The target is a PucR family transcriptional regulator from an Actinomycetales bacterium, possibly a single domain of it.

Target sequence: MTFEDLPKNFITLPITTPGLAPDLVDLFFRETDRAADSLLLIPAGEDGIVPRDVGPIVIGGVDWRCPDPERERTLRHLAQLGIPKAIVAFGSERWIAPHVLRRWRDTAATQFTAGGTEVVGVFVANMSEVVDISVGPIPVLRAA

Starting minibinder: MKPDPSKFYIRLFDPDLTSYVFYFDKDPDDDDDESSLTEIEEDGEELDLDDPGVTVVPVFFGDVPVFAITFKDKDGKPLTFLAIAN

Predicted complex (target, then binder):
């Protein structure tokens, strides 16, 4: 099972292409980064294409339970990059509690909107799967 | 294994999907303007920051801290990183 042709050609497909966003998250969000508690940002231009000069960004060593100002500052710094469209993902070895995920998703929406970025998808990734959490209540997945 | 809470890292990719990792110290009491960059890895191999082909320039646009990192790897390949700008 492979998406091997996709990585070579992903720069020609918009990140809004149906089904593509979770595959891009799975491709770029390495298991070692997910295990380190990391945030992934996949940038795209207004046309939805990942720029050749602004590739995916991983911020490792995130404390998901940090105080509100620290979470807000982290996401504000990413939002100030001025990226027209983005995919956001949160990675961890174990499932992040739903109320914590909701805080990070909501803060990302607020900060990226203030910075002029359209967040086209929000995901959570653990060691075995990538789950779309873009809208709605965050389900209790794999009760810890 | 969770990373050291006094540190964070940033992973970036060039267009050929070669991965570069930049490790930084968090320094909550540090008021200095000095760079906190401690290590660069290219696809998991540590680069020598004392090599004269490696240049790290912290850059600010107004109040927004950004990083512009330009270096040559050990094979002499010139690398351009975003750091960022608005």
């Amino acid at each position: 099972m492979t998406f091997e042709d996709l990585p070579k050609n992903f720069i020609t497909l918009p990140i809004t292409t149906p089904g593509l966003a979770p595959d891009l998250v799975d491709l770029f969000f390495r298991e070692t980064d997910r295990a380190a508690d990391s945030l992934l940002l996949i940038p795209a231009g207004e046309d939805g294409i990942v720029p050749r000069d602004v590739g995916p960004i991983v911020i490792g060593g995130v404390d998901w339970r940090c105080p509100d100002p620290e979470r807000e500052r982290t996401l504000r710094h990413l939002a100030q990059l001025g990226i027209p469209k983005a995919i956001v993902a949160f990675g961890s070895e174990r499932w992040i509690a739903p109320h914590v995920l909701r805080r990070w998703r909501d803060t990302a929406a607020t900060q990226f909107t203030a910075g002029g970025t359209e967040v086209v998808g929000v995901f959570v990734a653990n060691m075995s799967e990538v789950v779309d959490i873009s809208v709605g209540p965050i389900p209790v997945l794999r009760a810890a | 294994m969770k990373p050291d809470p006094s540190k964070f890292y940033i992973r970036l990719f060039d267009p050929d999907l070669t991965s570069y990792v930049f490790y930084f110290d968090k320094d909550p009491d540090d008021d200095d303007d000095e760079s906190s960059l401690t290590e660069i890895e290219e696809d998991g191999e540590e680069l020598d920051l004392d090599d004269p082909g490696v240049t790290v320039v912290p850059v600010f646009f107004g109040d927004v801290p950004v990083f512009a990192i330009t270096f040559k790897d050990k094979d002499g390949k010139p690398l351009t990183f975003l750091a960022i700008a608005n």

All structures and outcomes described here are a model's predictions, plausible but unverified by experiment.

The first variant of the binder combines p.Met1Gln, p.Arg11Lys and p.Asn86His. Of the original residues, only Arg11, in the first strand, is well engaged: it forms a salt bridge with target Asp33 and pairs backbones with Val58. The variant ranks far worse and has no reliable placement on the target. Lysine keeps the charge, so arginine's reach or shape may matter, although the terminal changes could contribute.

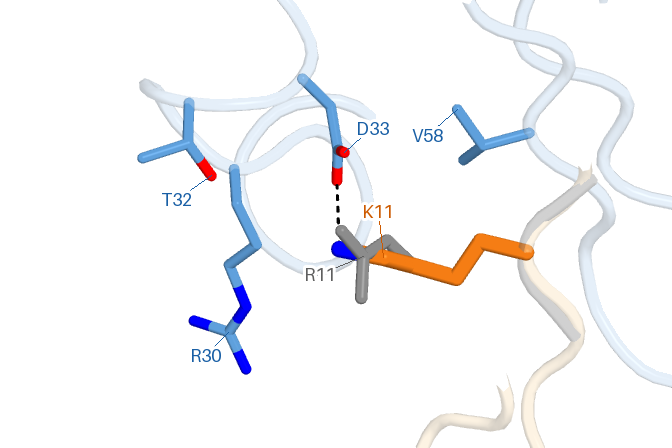
The change p.Arg11Lys, with the old side chain gray, the new one orange, and target Arg30, Asp33 and Val58 blue. These views use one predicted model apiece and draw its polar contacts as dashes; only those that persist from model to model count as bonds in the text.

Again on the starting design, p.Pro3Gly, p.Tyr9Gly and p.Leu12Met replace a loop proline against target Ala36, a first-strand tyrosine hydrogen-bonded to Asp33 and Gly60, and a leucine against Ile57. The set is predicted to be strongly deleterious. No clear binding mode emerges, perhaps because glycine removes the aromatic packing and loosens the strand.

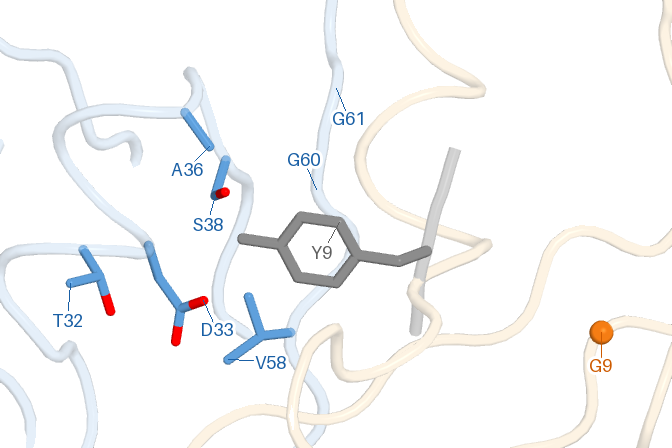
The change p.Tyr9Gly, overlaid on the earlier pose, near target Asp33, Ala36 and Gly60.

Next, p.Arg11His, p.Leu17Asp and p.Val64Gly alter the salt-bridging arginine and the residues resting on target Phe28 and Gln80. By the model, this variant is far less likely to bind. Its position is unresolved, plausibly because a short, mostly neutral histidine cannot sustain the bridge while two nonpolar side chains also disappear.

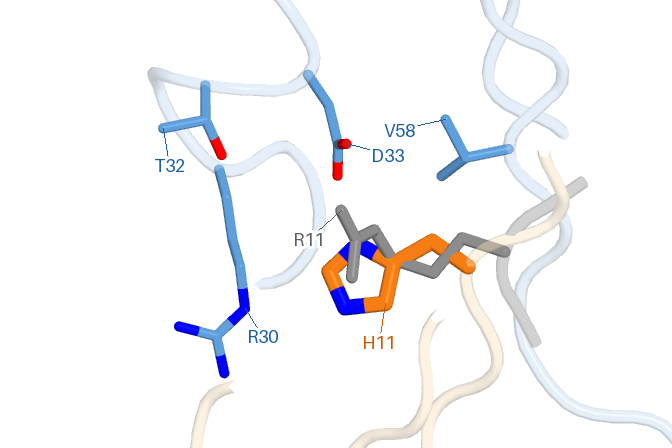
The change p.Arg11His beside target Arg30, Asp33 and Val58.

Another variant joins p.Arg11His to p.Phe13Tyr and p.Pro65Ala. Binder Phe13 lies against target Phe28 and Pro56, whereas Pro65 has no stable partner. The combination ranks far worse, with no dependable pose. The recurring loss of arginine is a likely cause, but is not isolated.

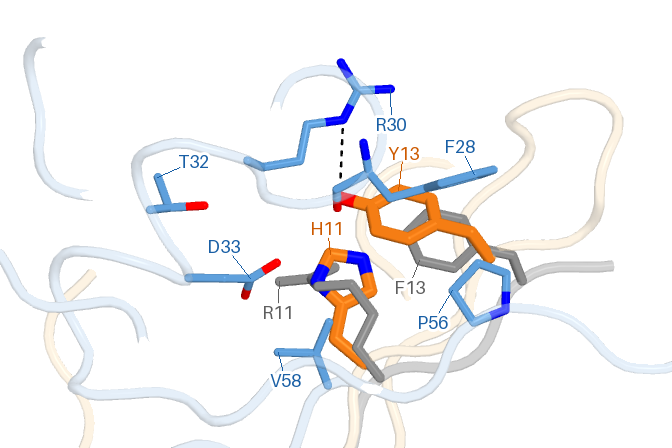
The changes p.Arg11His and p.Phe13Tyr with target Phe28, Arg30, Asp33 and Pro56.

The changes p.Tyr9Asn, p.Leu12Val and p.Ala85Leu shorten the side chains meeting target Asp33 and Ile57 and enlarge an unengaged alanine. They are predicted to be very harmful. The model cannot settle on a complex, possibly because asparagine, though able to hydrogen-bond, lacks the ring's packing surface.

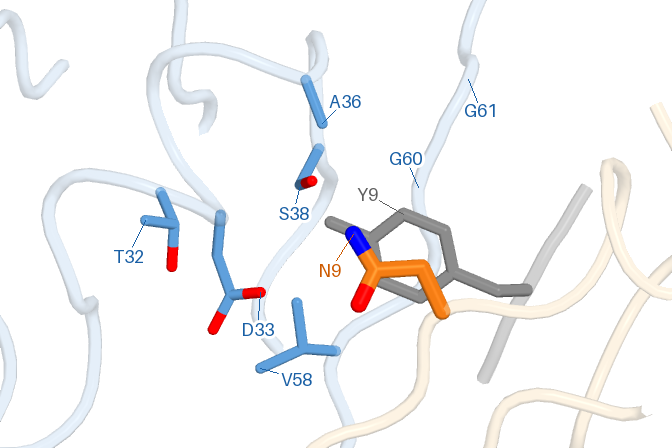
The change p.Tyr9Asn near target Asp33, Ala36 and Ser38.

With p.Ile10Thr, p.Leu82Met and p.Ala85Phe, the affected residues are peripheral: binder Ile10 grazes target residues 57 to 59, and the others make no lasting contact. This variant ranks far worse and finds no convincing placement. The contacts do not explain why.

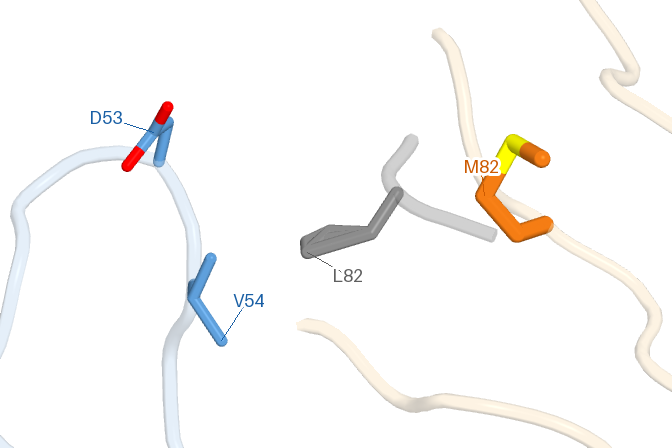
The change p.Leu82Met, overlaid on the earlier pose, near target Asp53 and Val54.

The starting design then receives p.Tyr9His, p.Ile10Val and p.Leu17Gln, at residues that respectively bond to target Asp33, brush Ile59 and rest on Phe28. The predicted effect is severely deleterious, leaving the pose undefined. A smaller ring and reduced nonpolar surface may both contribute.

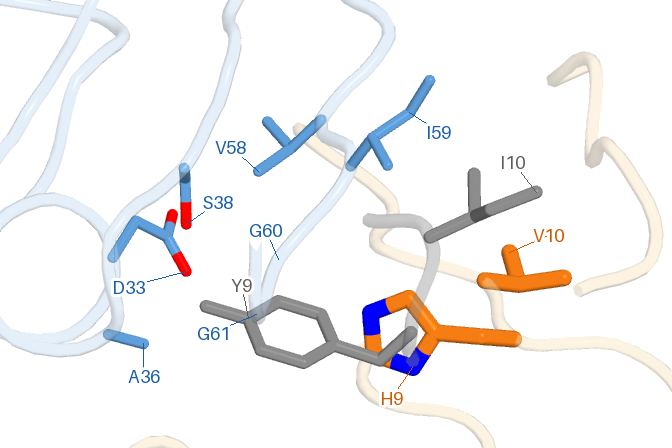
The changes p.Tyr9His and p.Ile10Val with target Asp33, Ile59 and Gly60.

In the variant carrying p.Met1Ser, p.Leu82Lys and p.Ile84Met, the only firm contact affected is that of Ile84, in the binder's sixth strand, with target Leu81. The modelled interface improves, and this becomes the working design. The pose shifts: Met84 reaches target Val54, Leu81 and Ile83, and the backbone of binder Gly62 hydrogen-bonds to target His77. Flexible methionine may suit this hydrophobic patch, though the three changes share the credit.

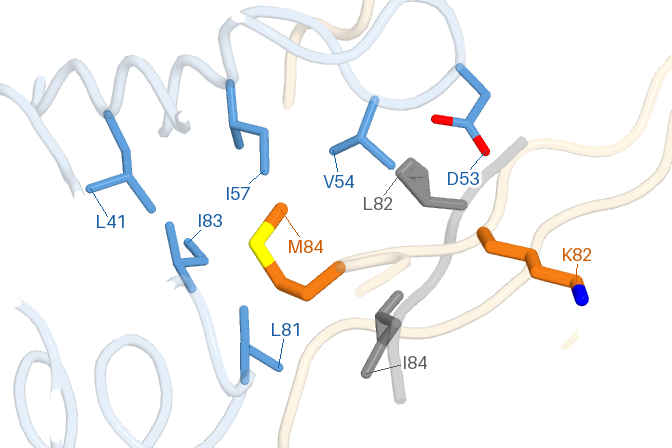
The changes p.Ile84Met and p.Leu82Lys near target Val54, Leu81 and Ile83.

On this background, p.Leu12His, p.Pro15Asp and p.Met84Pro replace residues touching target Ile57, Arg52 and the Leu81 patch. The result ranks far worse, and no trustworthy complex forms. Proline probably distorts the sixth strand, while histidine brings polarity to a nonpolar contact.

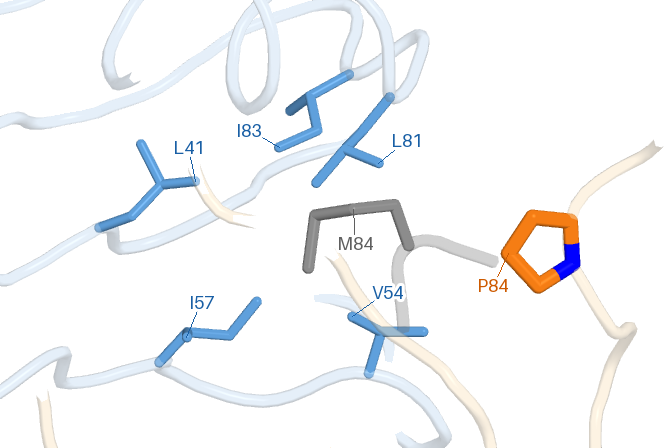
The change p.Met84Pro, overlaid on the earlier pose, with target Val54, Leu81 and Ile83.

The changes p.Arg11Val, p.Gly62Pro and p.Asp63Ser concern polar links, respectively to target Asp33, His77 and Arg73. Binding becomes far less likely, by the model, and the placement is uncertain. Neither valine nor serine can form its predecessor's salt bridge, and proline may strain the loop.

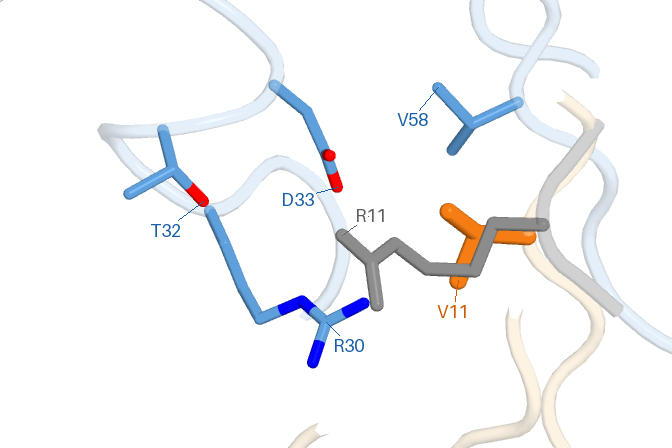
The change p.Arg11Val beside target Arg30, Asp33 and Val58.

Next come p.Phe8Tyr, p.Phe61Ile and p.Asp63Glu. Binder Phe8 skims target Gly60, Phe61 leans on Ile59, and Asp63 pairs with Arg73. The modelled interface deteriorates. Positions 61 and 63 disengage and the hydrogen bond to target His77 disappears, suggesting losses without compensation elsewhere.

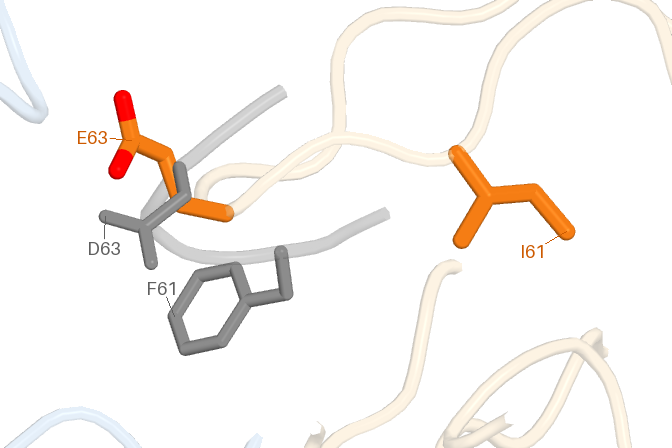
The changes p.Phe61Ile and p.Asp63Glu, with the old binder overlaid on the new pose.

A further variant carries p.Lys2Ala, p.Asp43Glu and p.Val66Thr. Binder Lys2 forms a salt bridge with target Asp37, while the other two only brush Arg30 and Leu81. These changes are predicted to be very harmful, yielding no settled pose. Removing the bridge, or making a strand position more polar, could be responsible.

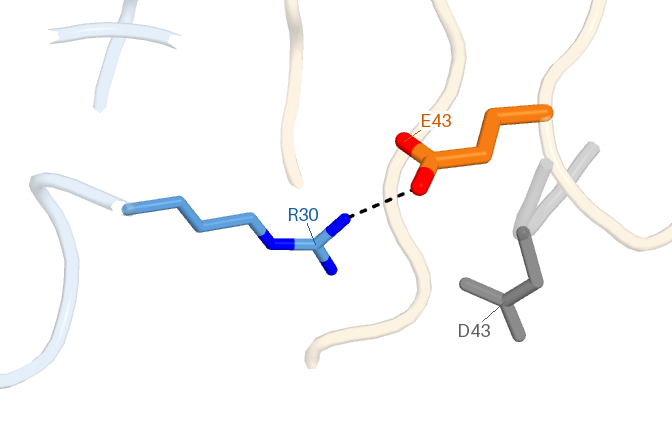
The change p.Asp43Glu near target Arg30.

The set p.Phe61Val, p.Ala83Val and p.Met84Leu alters the ring against target Ile59, an unengaged alanine and the methionine on the Leu81 patch. It ranks far better and becomes the working design. In a shifted pose, Leu84 meets target Leu78, binder Ile10 takes over at Ile59, and binder Val64 lies against His77 and Gln80. This packing apparently outweighs the lost contacts of positions 61 and 62, but no single change can be credited.

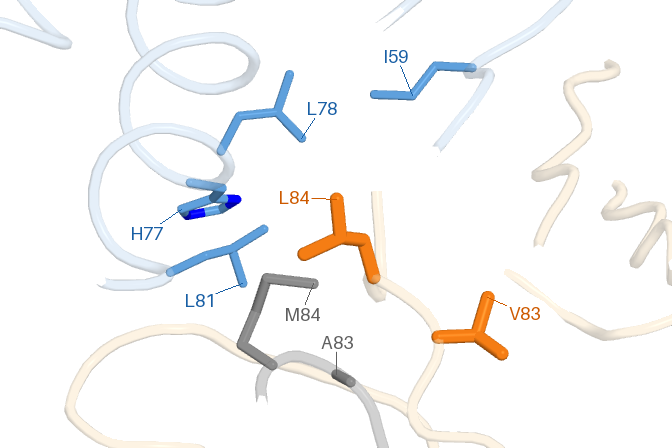
The changes p.Met84Leu and p.Ala83Val near target His77, Leu78 and Leu81, with the old binder overlaid on the new pose.

Charges enter with p.Leu17Lys, p.Leu84Glu and p.Asn86Asp. Beforehand, Leu84 rests on target Leu78, Leu17 grazes Phe28, and Asn86 grazes Arg73 and His77. The modelled interface deteriorates sharply. The binder moves, Lys17 reaching target Phe3, Glu4 and Leu6, while binder positions 64, 65 and 84 lose their helix contacts. A carboxylate probably suits the leucine patch poorly.

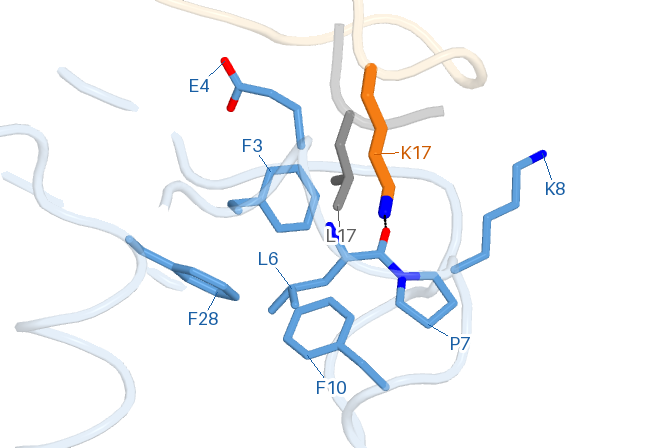
The change p.Leu17Lys with target Phe3, Glu4, Leu6 and Phe28.

The changes p.Phe13Tyr, p.Pro15Ser and p.Asn86Leu replace residues against target Pro56 and Arg52, together with the loosely engaged terminus. They are predicted to be roughly neutral and are not retained. Tyr13 hydrogen-bonds to target Arg30 and Leu86 replaces binder Ile10 against Ile59, but Ser15 hardly reaches Arg52, so gains and losses may cancel.

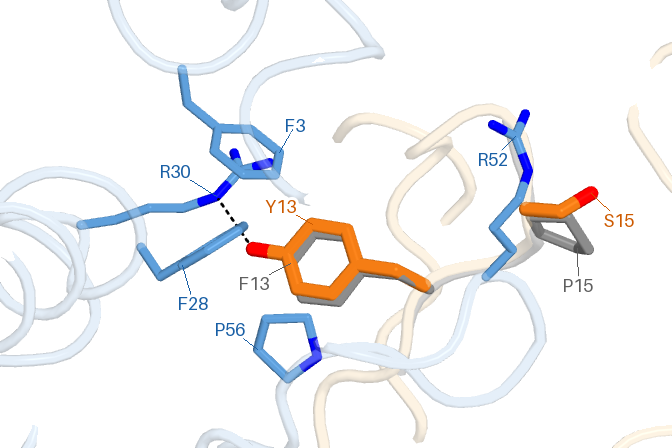
The changes p.Phe13Tyr and p.Pro15Ser near target Arg30, Arg52 and Pro56.

Here p.Phe13Tyr and p.Asn86Leu are instead joined by p.Pro3Asp, at a loop proline that no longer holds the target. The combination is predicted to be beneficial and is kept. Tyr13 bonds to target Arg30 and lies against Phe28 and Pro56, Leu86 meets Ile59, and binder Ser1 pairs backbones with target Gly61. Asp3 has no steady partner, so the advantage over the preceding variant may reflect keeping Pro15 or an indirect effect of the aspartate.

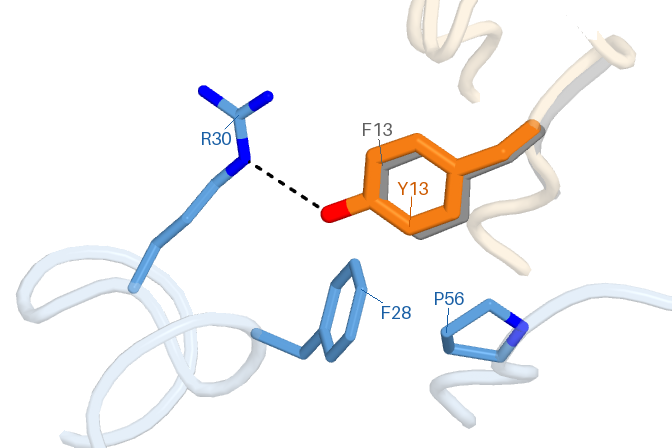
The change p.Phe13Tyr with target Phe28, Arg30 and Pro56.

This variant is the best overall and ranks far better than the start. It carries p.Met1Ser, p.Pro3Asp, p.Phe13Tyr, p.Phe61Val, p.Leu82Lys, p.Ala83Val, p.Ile84Leu and p.Asn86Leu.

Final sequence: SKDDPSKFYIRLYDPDLTSYVFYFDKDPDDDDDESSLTEIEEDGEELDLDDPGVTVVPVFVGDVPVFAITFKDKDGKPLTFKVLAL

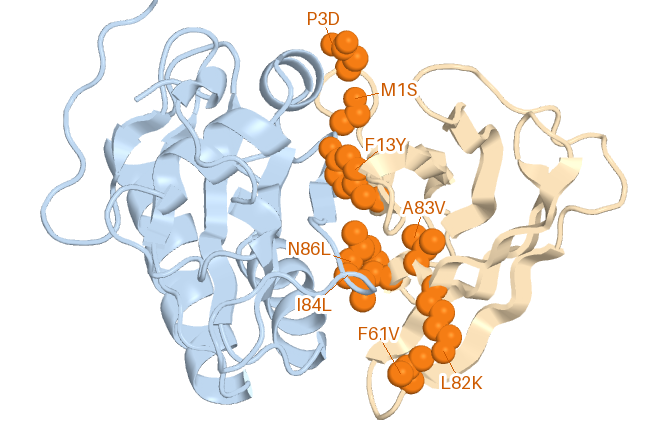
The final complex, with the target pale blue, the binder pale orange and side chains differing from the start as orange spheres.

The predictions favor a binder whose first strand pairs with the target backbone at Val58 and Gly60. That strand presents Tyr9 to target Asp33 and Ser38, Arg11 to Asp33, a nonpolar Leu12 to Ile57, and an aromatic residue at 13 to Phe28 and Pro56, where tyrosine also reaches Arg30. Just beyond it, Pro15 rests on target Arg52. A second, nonpolar surface sets binder Val64, Pro65 and Leu84 against the target helix from His77 to Leu81, and Leu86 against Ile59. Binder Lys26 and Asp33 add salt bridges to target Glu70 and Arg73.

Although every change is tested alongside others, the predictions argue against replacing binder Tyr9 or Arg11, shrinking Ile10, substituting Leu12, making position 17 polar, or placing proline or a negative charge at 84.